Binder mutations against an alpha/beta hydrolase

The target is an alpha/beta hydrolase: MMTVYLSHGLESGPGALKIQALNGIAEQLEDCEPVVMDYRGMPEPQQRLQHLLATMSSRRDTPARCVLAGSSIGGWLSASVSAQQPVLGCFLLAPALGLPDYPETSPTIQAAVTHIIHGWRDDVVPPAPVIERARLQRLSLRLVDDDHRLHDSLDTILADFKRFLSQCAAFNRSR

The starting design is a 65-residue minibinder: SEADKWWVLLVHKPGSKKPADIMIFPTKAAKLEAMAILEGPGYDVKNGVGFIVEDVLDLIKEVRK

Structure prediction before any mutation:
Amino acid sequence: MMTVYLSHGLESGPGALKIQALNGIAEQLEDCEPVVMDYRGMPEPQQRLQHLLATMSSRRDTPARCVLAGSSIGGWLSASVSAQQPVLGCFLLAPALGLPDYPETSPTIQAAVTHIIHGWRDDVVPPAPVIERARLQRLSLRLVDDDHRLHDSLDTILADFKRFLSQCAAFNRSR
Amino acid sequence: SEADKWWVLLVHKPGSKKPADIMIFPTKAAKLEAMAILEGPGYDVKNGVGFIVEDVLDLIKEVRK
């Protein structure tokens, strides 16, 4: 059993298209329980981080069986939690890395399986910090012809997410 | 050195000479596995091996010319 925490971006909510599509994939898997987070009313990265940590604590989830998936600030949240304690997986969509207003601009990711998707035309979160993090840790990265919102890449995102969850499940079974 | 190299695929839409996606993998095995999956309809993948972060950004600039 793995719990999949889904974290939306700054100006969206739990109903965001990408989040609901990922939720739909996770719901179809037998060993997978998705949790759609709601960060509305929490503009600051640290508020959101504390909310995710508190939710994980209240559910008594074992971090090593948790998958963290997130978009933009939600990607940063996912990476940041993994930096505090190792998780099963990180699935990051245009993660908000390298931005000066964040408490830790490039968290070290601690996950058995990591996959990142980022638009190479992204002018909100430039791809260079994400490329550098992936280089330092040898993480799986897909750069797509899209902007920060990744709205033209939904099919790619879902295909990669299915593959990513399969890799997480396989890792769980092998231990 | 080999330790500084990245396993890269350039992914094209059918008939396009410019790549749509650039995929970076932690290992050669991961790249080859992805190639087998992506060789289905709608993709034309090309191999790339062993470049650094600046090389990926330079590739993006070249593709956009």
């Amino acid at each position: 059993m793995m719990t999949v925490y889904l974290s939306h971006g700054l100006e969206s909510g739990p109903g965001a298209l990408k989040i609901q599509a990922l939720n739909g994939i996770a719901e179809q898997l037998e060993d997978c329980e998705p949790v759609v987070m709601d960060y509305r009313g929490m503009p600051e990265p640290q508020q959101r981080l504390q909310h995710l940590l508190a939710t994980m604590s209240s559910r008594r989830d074992t971090p090593a069986r948790c998958v963290l998936a997130g978009s933009s600030i939600g990607g940063w949240l996912s990476a940041s939690v993994s930096a505090q304690q190792p998780v099963l997986g990180c699935f990051l969509l245009a993660p908000a890395l390298g931005l000066p207003d964040y408490p830790e601009t490039s968290p070290t990711i601690q996950a058995a399986v990591t996959h990142i998707i980022h638009g190479w035309r992204d002018d909100v979160v430039p791809p260079a910090p994400v490329i550098e993090r992936a280089r330092l840790q040898r993480l799986s990265l897909r750069l797509v012809d899209d902007d920060h919102r990744l709205h033209d890449s939904l099919d790619t995102i879902l295909a990669d997410f299915k593959r990513f969850l399969s890799q997480c499940a396989a890792f769980n079974r092998s231990r | 050195s080999e330790a500084d190299k990245w396993w890269v695929l350039l992914v094209h839409k059918p008939g396009s000479k410019k790549p749509a996606d650039i995929m970076i993998f932690p290992t050669k095995a991961a790249k080859l596995e992805a190639m087998a999956i992506l060789e289905g309809p709608g993709y034309d993948v090309k191999n790339g091996v062993g470049f650094i972060v600046e090389d990926v950004l330079d590739l993006i600039k070249e593709v956009r010319k």

Every structure and binding outcome here comes from prediction, and none has been measured.

1. Does A20I make the starting design, our first template, a weaker binder? No, it is predicted to be about equivalent. Ala20, in the binder's second strand, hydrogen-bonds through its backbone to target Trp120 and Asp145, whereas isoleucine only grazes these and nearby residues. Elsewhere some packing is lost, but binder Leu57 settles against target Ala128, and binder Arg64 gains a hydrogen bond to target Trp120 and a salt bridge with Asp123. The gains may offset the losses, and the template stays.

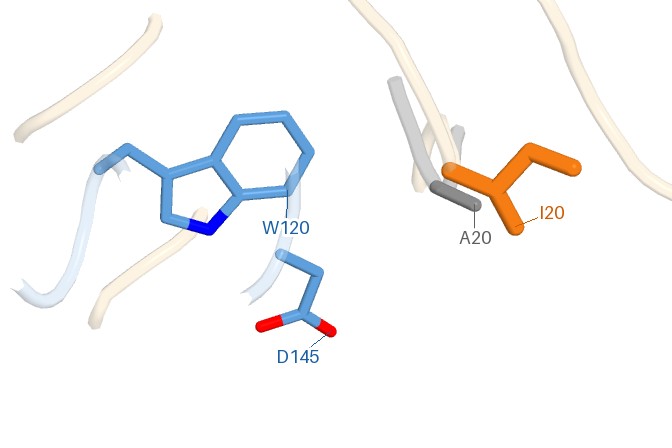
A20I beside target Trp120 and Asp145, with the old side chain in gray, the new one in orange and target residues in blue. Throughout, dashed lines are the polar contacts of just the one model drawn; some don't hold up in repeat predictions, and the text doesn't count them.

2. Does the V53K mutant gain or lose affinity relative to the template? It loses predicted affinity. Val53, in the binder's second helix, rests against target Ile131 and Arg135, and with lysine there the binder cannot be placed reliably. A positive charge probably sits poorly between a hydrocarbon side chain and an arginine, so valine stays.

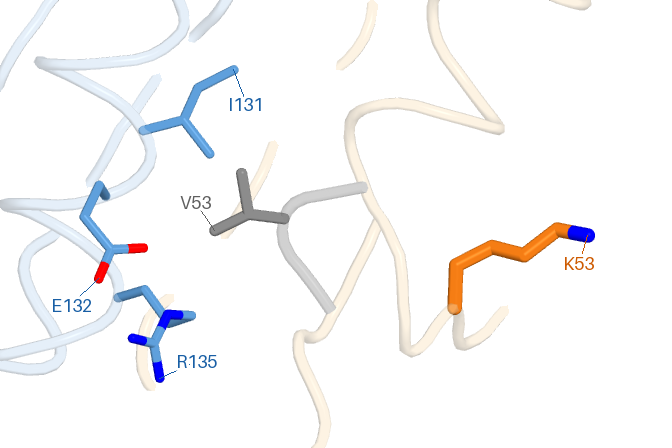
V53K, with the mutant laid onto the template's pose, near target Ile131, Glu132 and Arg135.

3. Is E33D expected to enhance affinity or reduce it? It is expected to reduce it. Glu33, in the binder's first helix, has no steady contact with the target, and the mutant's pose is uncertain, so contacts do not explain the result. Aspartate generally suits helices less well than glutamate, which may matter here. We keep Glu33.

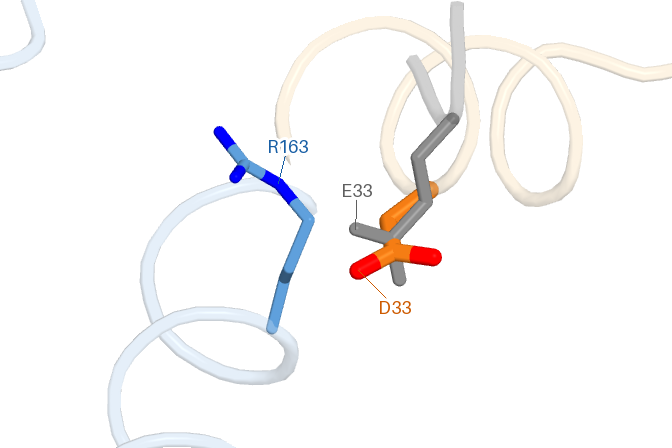
E33D, shown with target Arg163.

4. Is there any binding benefit from W6F together with M23Y? None: the pair is a large predicted liability. Binder Trp6, in a loop, lies against target Ala134 and Arg135, while binder Met23, in the second strand, leans on target Arg142. The mutant has no dependable bound arrangement. A smaller ring at 6 or a stiffer, bulkier side chain at 23 could spoil the fit, but we cannot separate the two, and neither is kept.

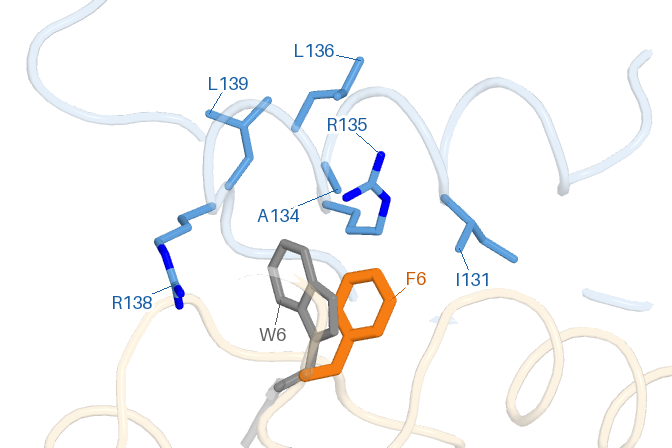
W6F among target Ile131, Ala134, Arg135, Arg138 and Leu139.

5. If we introduce E33W and Y43D, should the binder improve? No, expect a decline. Binder Glu33 has no lasting partner on the target, and binder Tyr43, in a loop, only brushes target Arg142. Aspartate might seem a good match for that arginine, but the mutant cannot be positioned with confidence. Such sparse contacts leave the decline unexplained, and the template is unchanged.

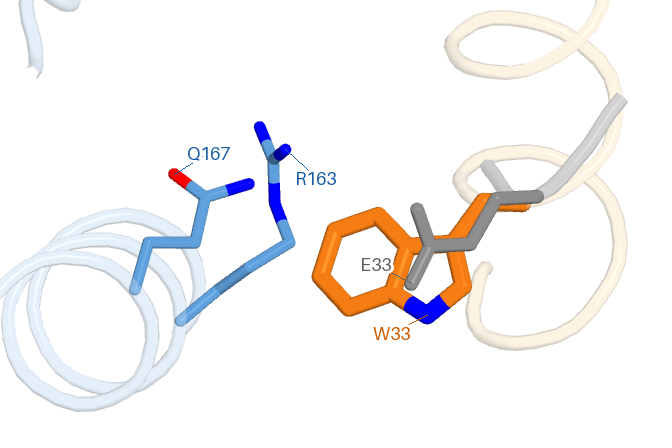
E33W, shown with target Arg163 and Gln167.

6. Would D21I be a gain or a loss for binding? A predicted loss. Asp21, in the binder's second strand, forms a salt bridge with target Arg142 and touches target Val144. Isoleucine suits strands in general but cannot pair with a charge, and the mutant's placement is unresolved. Losing the salt bridge is the likely cost, so aspartate remains.

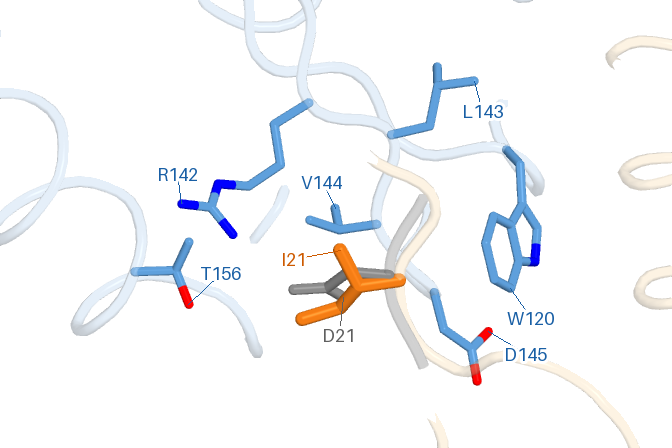
D21I near target Trp120, Arg142, Leu143, Val144 and Asp145.

7. Do A20F and V53E together weaken the binder? Yes, it is predicted to be far weaker. In the template, binder Ala20 hydrogen-bonds to target Trp120 and Asp145, and binder Val53 covers target Ile131 and Arg135. No trustworthy pose emerges for the mutant. Phenylalanine may crowd the strand, or glutamate may be costly to bury against Ile131 despite the nearby arginine. The blame cannot be divided, and both are dropped.

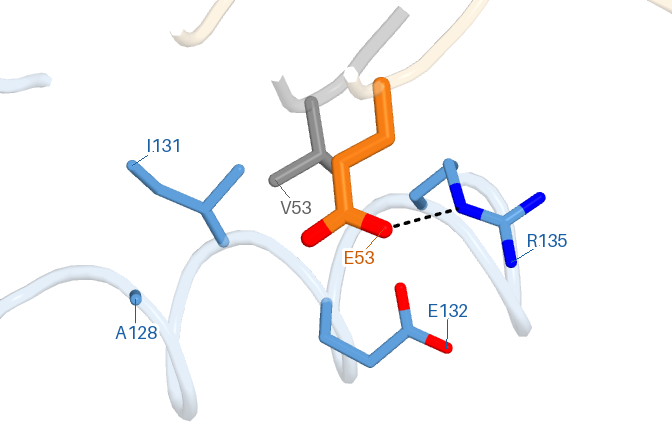
V53E beside target Ala128, Ile131, Glu132 and Arg135.

8. Does the mutant carrying E2R and V56M lose or gain affinity? By prediction, it loses. Binder Glu2, in a loop, only skims target Arg138, and binder Val56, in the second helix, lightly touches target Ile131 and Leu143. Repulsion between arginines or crowding by the longer methionine is conceivable, but the mutant's pose is too uncertain to tell. Neither mutation goes forward.

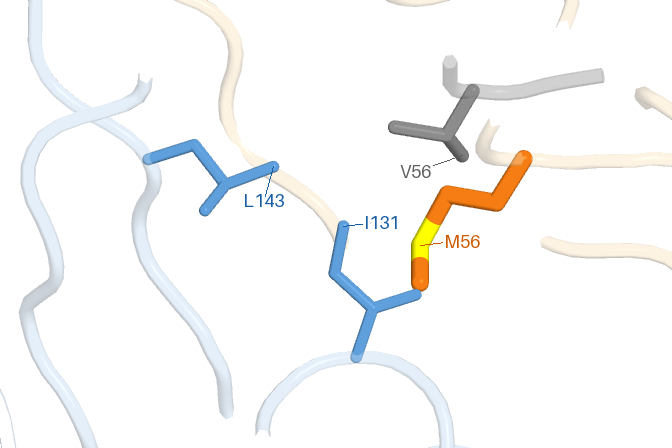
V56M, with the mutant laid onto the template's pose, near target Ile131 and Leu143.

9. Should W6P enhance affinity or reduce it? It is expected to reduce it greatly. Proline removes the broad ring that binder Trp6 lays on target Ala134 and Arg135, and the complex is no longer clearly defined. Proline also restricts the backbone, so both lost packing and a reshaped loop may contribute. The template stands.

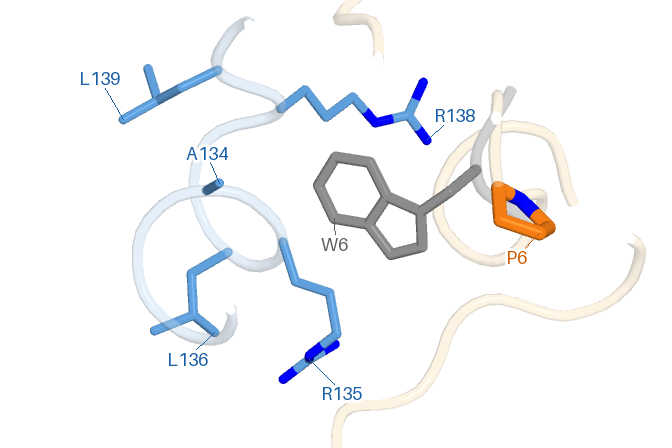
W6P near target Ala134, Arg135, Leu136, Arg138 and Leu139.

10. Any binding benefit from W6E? None, and the predicted harm is large. Glutamate could in principle pair with target Arg135, which binder Trp6 rests against, yet no reliable pose results. This suggests that the site values nonpolar contact, including with the arginine's carbon chain, above an opposite charge. The mutation is set aside.

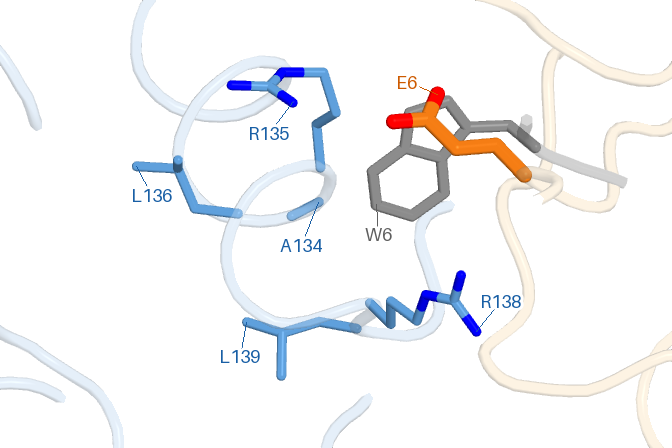
W6E near target Ala134, Arg135, Leu136, Arg138 and Leu139.

11. If we introduce I37Y, should we expect improvement? No, expect no meaningful change. Ile37, in the binder's first helix, just reaches target Arg163, and the larger tyrosine lies properly against it. Aromatic rings often sit well on arginine, but this contact apparently adds little, and the template keeps isoleucine.

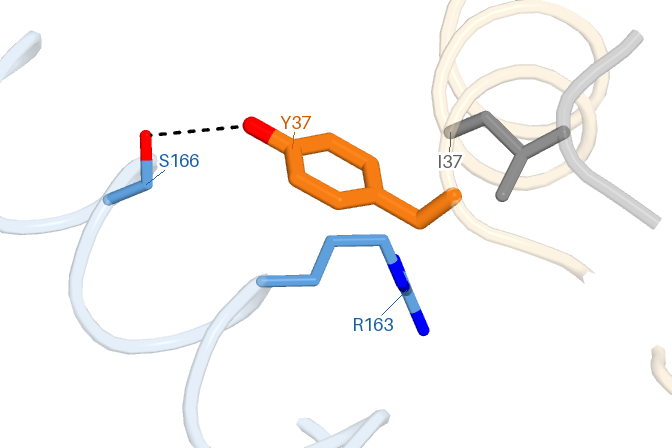
I37Y beside target Arg163 and Ser166.

12. Would A34W with R64L be a gain or a loss? A loss in modelled binding. Binder Ala34, in the first helix, makes no consistent target contact, while binder Arg64, in the second, lies against target Trp120 and Arg121. Leucine removes a like charge next to Arg121, yet the mutant's position is doubtful. It may lack arginine's reach, or tryptophan may be too bulky at 34. Neither is retained.

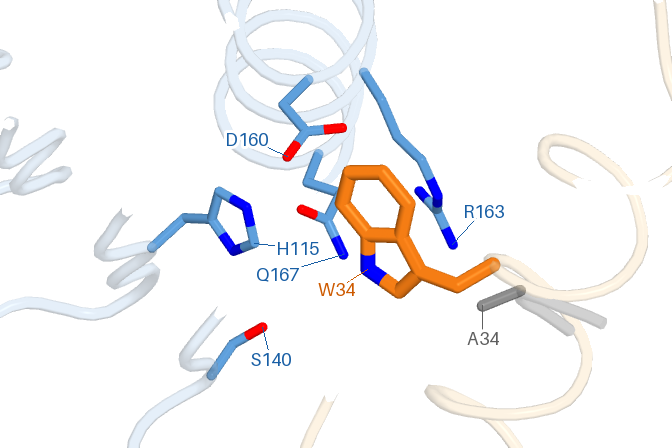
A34W with target His115, Ser140, Asp160, Arg163 and Gln167.

13. Does P41R make this a weaker binder? No, it is predicted to be far stronger. Neither proline nor arginine at this position in the binder's first helix contacts the target steadily, and the differences appear elsewhere. Binder Lys18 gains a hydrogen bond to the backbone of target Asp145 and a salt bridge with target Asp152, and binder Pro19 meets target Trp120. Meanwhile binder Ala20 loses its backbone bond to Asp145, and binder Pro26 leaves target Arg138. The benefit seems indirect, perhaps because removing proline lets the helix and the fold adjust. This mutant becomes the template.

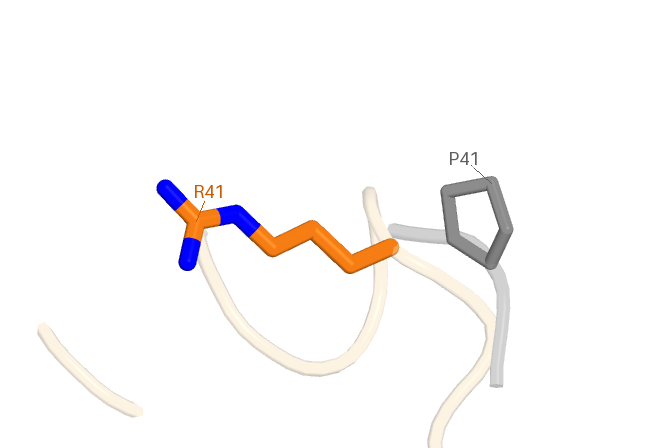
P41R, with the old binder laid onto the new pose and no target residue close enough to draw.

14. Does P19K gain or lose affinity against this new template? It loses computed affinity. Pro19, in a binder loop, touches target Trp120 and Asp145. Lysine keeps both contacts and adds a backbone hydrogen bond to Asp145. However, neighboring binder Lys18 trades its salt bridge with target Asp152 and its bond to Asp145 for other contacts, including a hydrogen bond to target Ser153. Proline's rigidity may hold the loop in a more useful shape, and it stays.

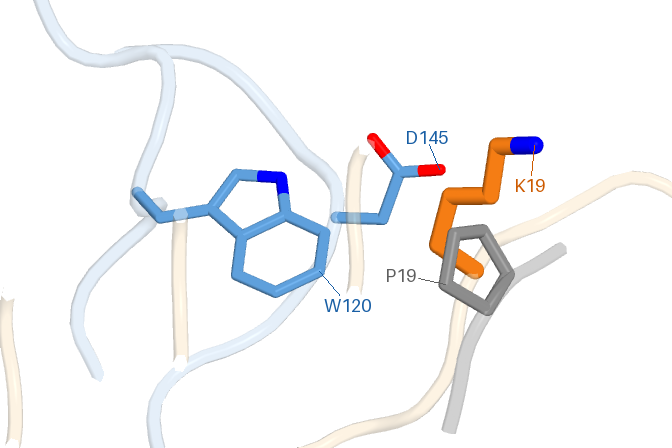
P19K beside target Trp120 and Asp145.

15. Are E33D and R64D together expected to enhance or reduce affinity? To reduce it sharply. Binder Glu33 now grazes target Arg163, a contact that aspartate does not keep. At binder position 64, packing against target Trp120 gives way to a hydrogen bond, and the new negative charge lies close to target Asp145. The contacts recently gained by binder Lys18 and Pro19 also vanish. Repulsion plausibly contributes, though E33D alone is already unfavorable in the earlier template. Both are discarded.

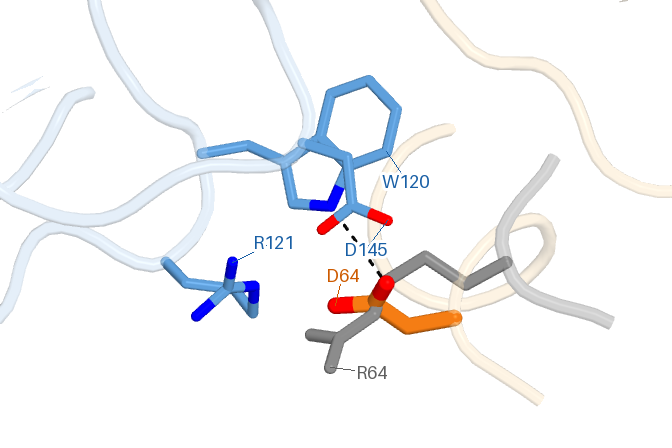
R64D near target Trp120, Arg121 and Asp145.

16. Any binding benefit from W6L with V63L? Yes, a predicted benefit. Binder Trp6 touches target Ile131 and Arg135 in this template, and leucine retains the Arg135 contact. At position 63, in the binder's second helix, leucine rests on target Trp120 as valine does. Binder Asp4 gains a salt bridge with Arg135, and binder Ala20 again hydrogen-bonds to target Trp120 and Asp145, while the Lys18 and Pro19 contacts are lost. The leucines may let the strand seat better, but neither can be credited alone. Both join P41R in the template.

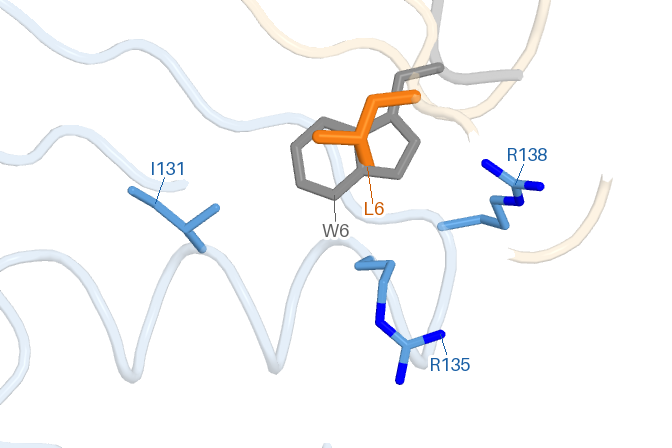
W6L beside target Ile131, Arg135 and Arg138.

17. If we introduce F25A, should binding improve? No, expect it to stay about level. Position 25, in the binder's second strand, makes only glancing contact with target Leu139 with either side chain, so the ring seems to add little to the interface. Other contacts shift: binder Ala20 loses its hydrogen bonds, for example, while binder Ile22 meets target Trp120 and binder Ile37 meets target Arg163. The template keeps phenylalanine.

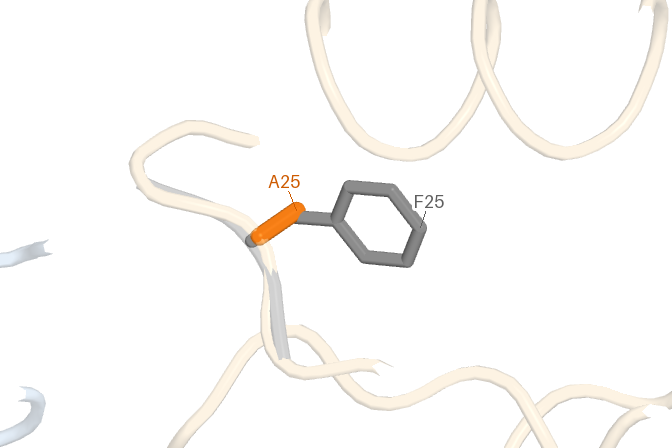
F25A, with no target residue close enough to draw.

18. Would I22W with I24Y be a gain or a loss for binding? A large predicted loss. Binder Ile22 and Ile24, in the second strand, pair backbone to backbone with target Leu143 and Leu141 respectively, and nestle against those same leucines. With two aromatic replacements, no convincing complex is found. The rings probably crowd the paired strands, although either could be chiefly responsible. Both isoleucines stay.

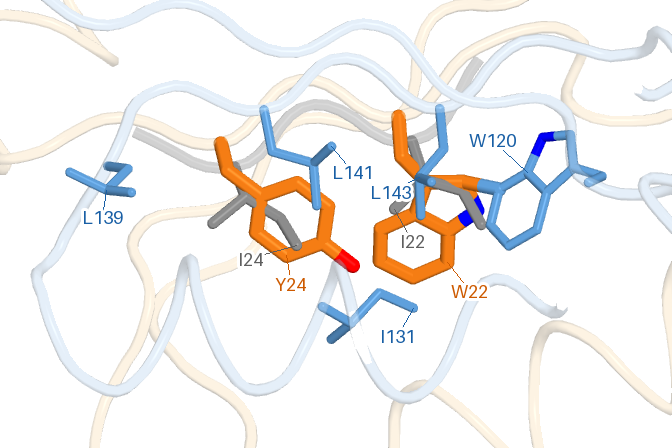
I22W and I24Y among target Trp120, Ile131, Leu139, Leu141 and Leu143.

The best design overall carries W6L, P41R and V63L, has a confidently modelled interface, and is predicted to bind far better than the start: SEADKLWVLLVHKPGSKKPADIMIFPTKAAKLEAMAILEGRGYDVKNGVGFIVEDVLDLIKELRK

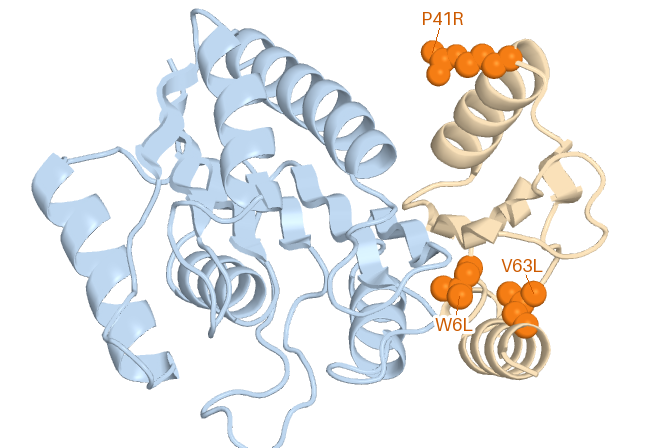
The whole final complex, with the target in pale blue, the binder in pale orange and the side chains changed by W6L, P41R and V63L as orange spheres.

What, then, does this target want from a binder? The predictions favor a strand, binder residues 20 to 24, paired with target Leu141 to Asp145. They favor isoleucines at 22 and 24, and an aspartate at 21 to meet target Arg142. Against the target helix bearing Ile131 and Arg135, they favor nonpolar binder side chains: valine at 53, and leucine or tryptophan at 6, with leucine tested only alongside V63L. In the best design, binder Ile60, Leu63 and Arg64 gather on target Trp120, while binder Asp4, Lys13 and Arg64 form salt bridges with target Arg135, Asp145 and Asp123 respectively. Backbone shape seems to matter too, since proline is favored over lysine at binder position 19, but arginine over proline at 41, away from the interface.

The predictions disfavor lysine at binder position 53, proline or glutamate at 6, isoleucine at 21 and aspartate at 33. Aromatic replacements at 20 and 22 to 24, phenylalanine at 6, glutamate at 53 and the removal of Arg64 also look risky, though that evidence comes only from paired mutations.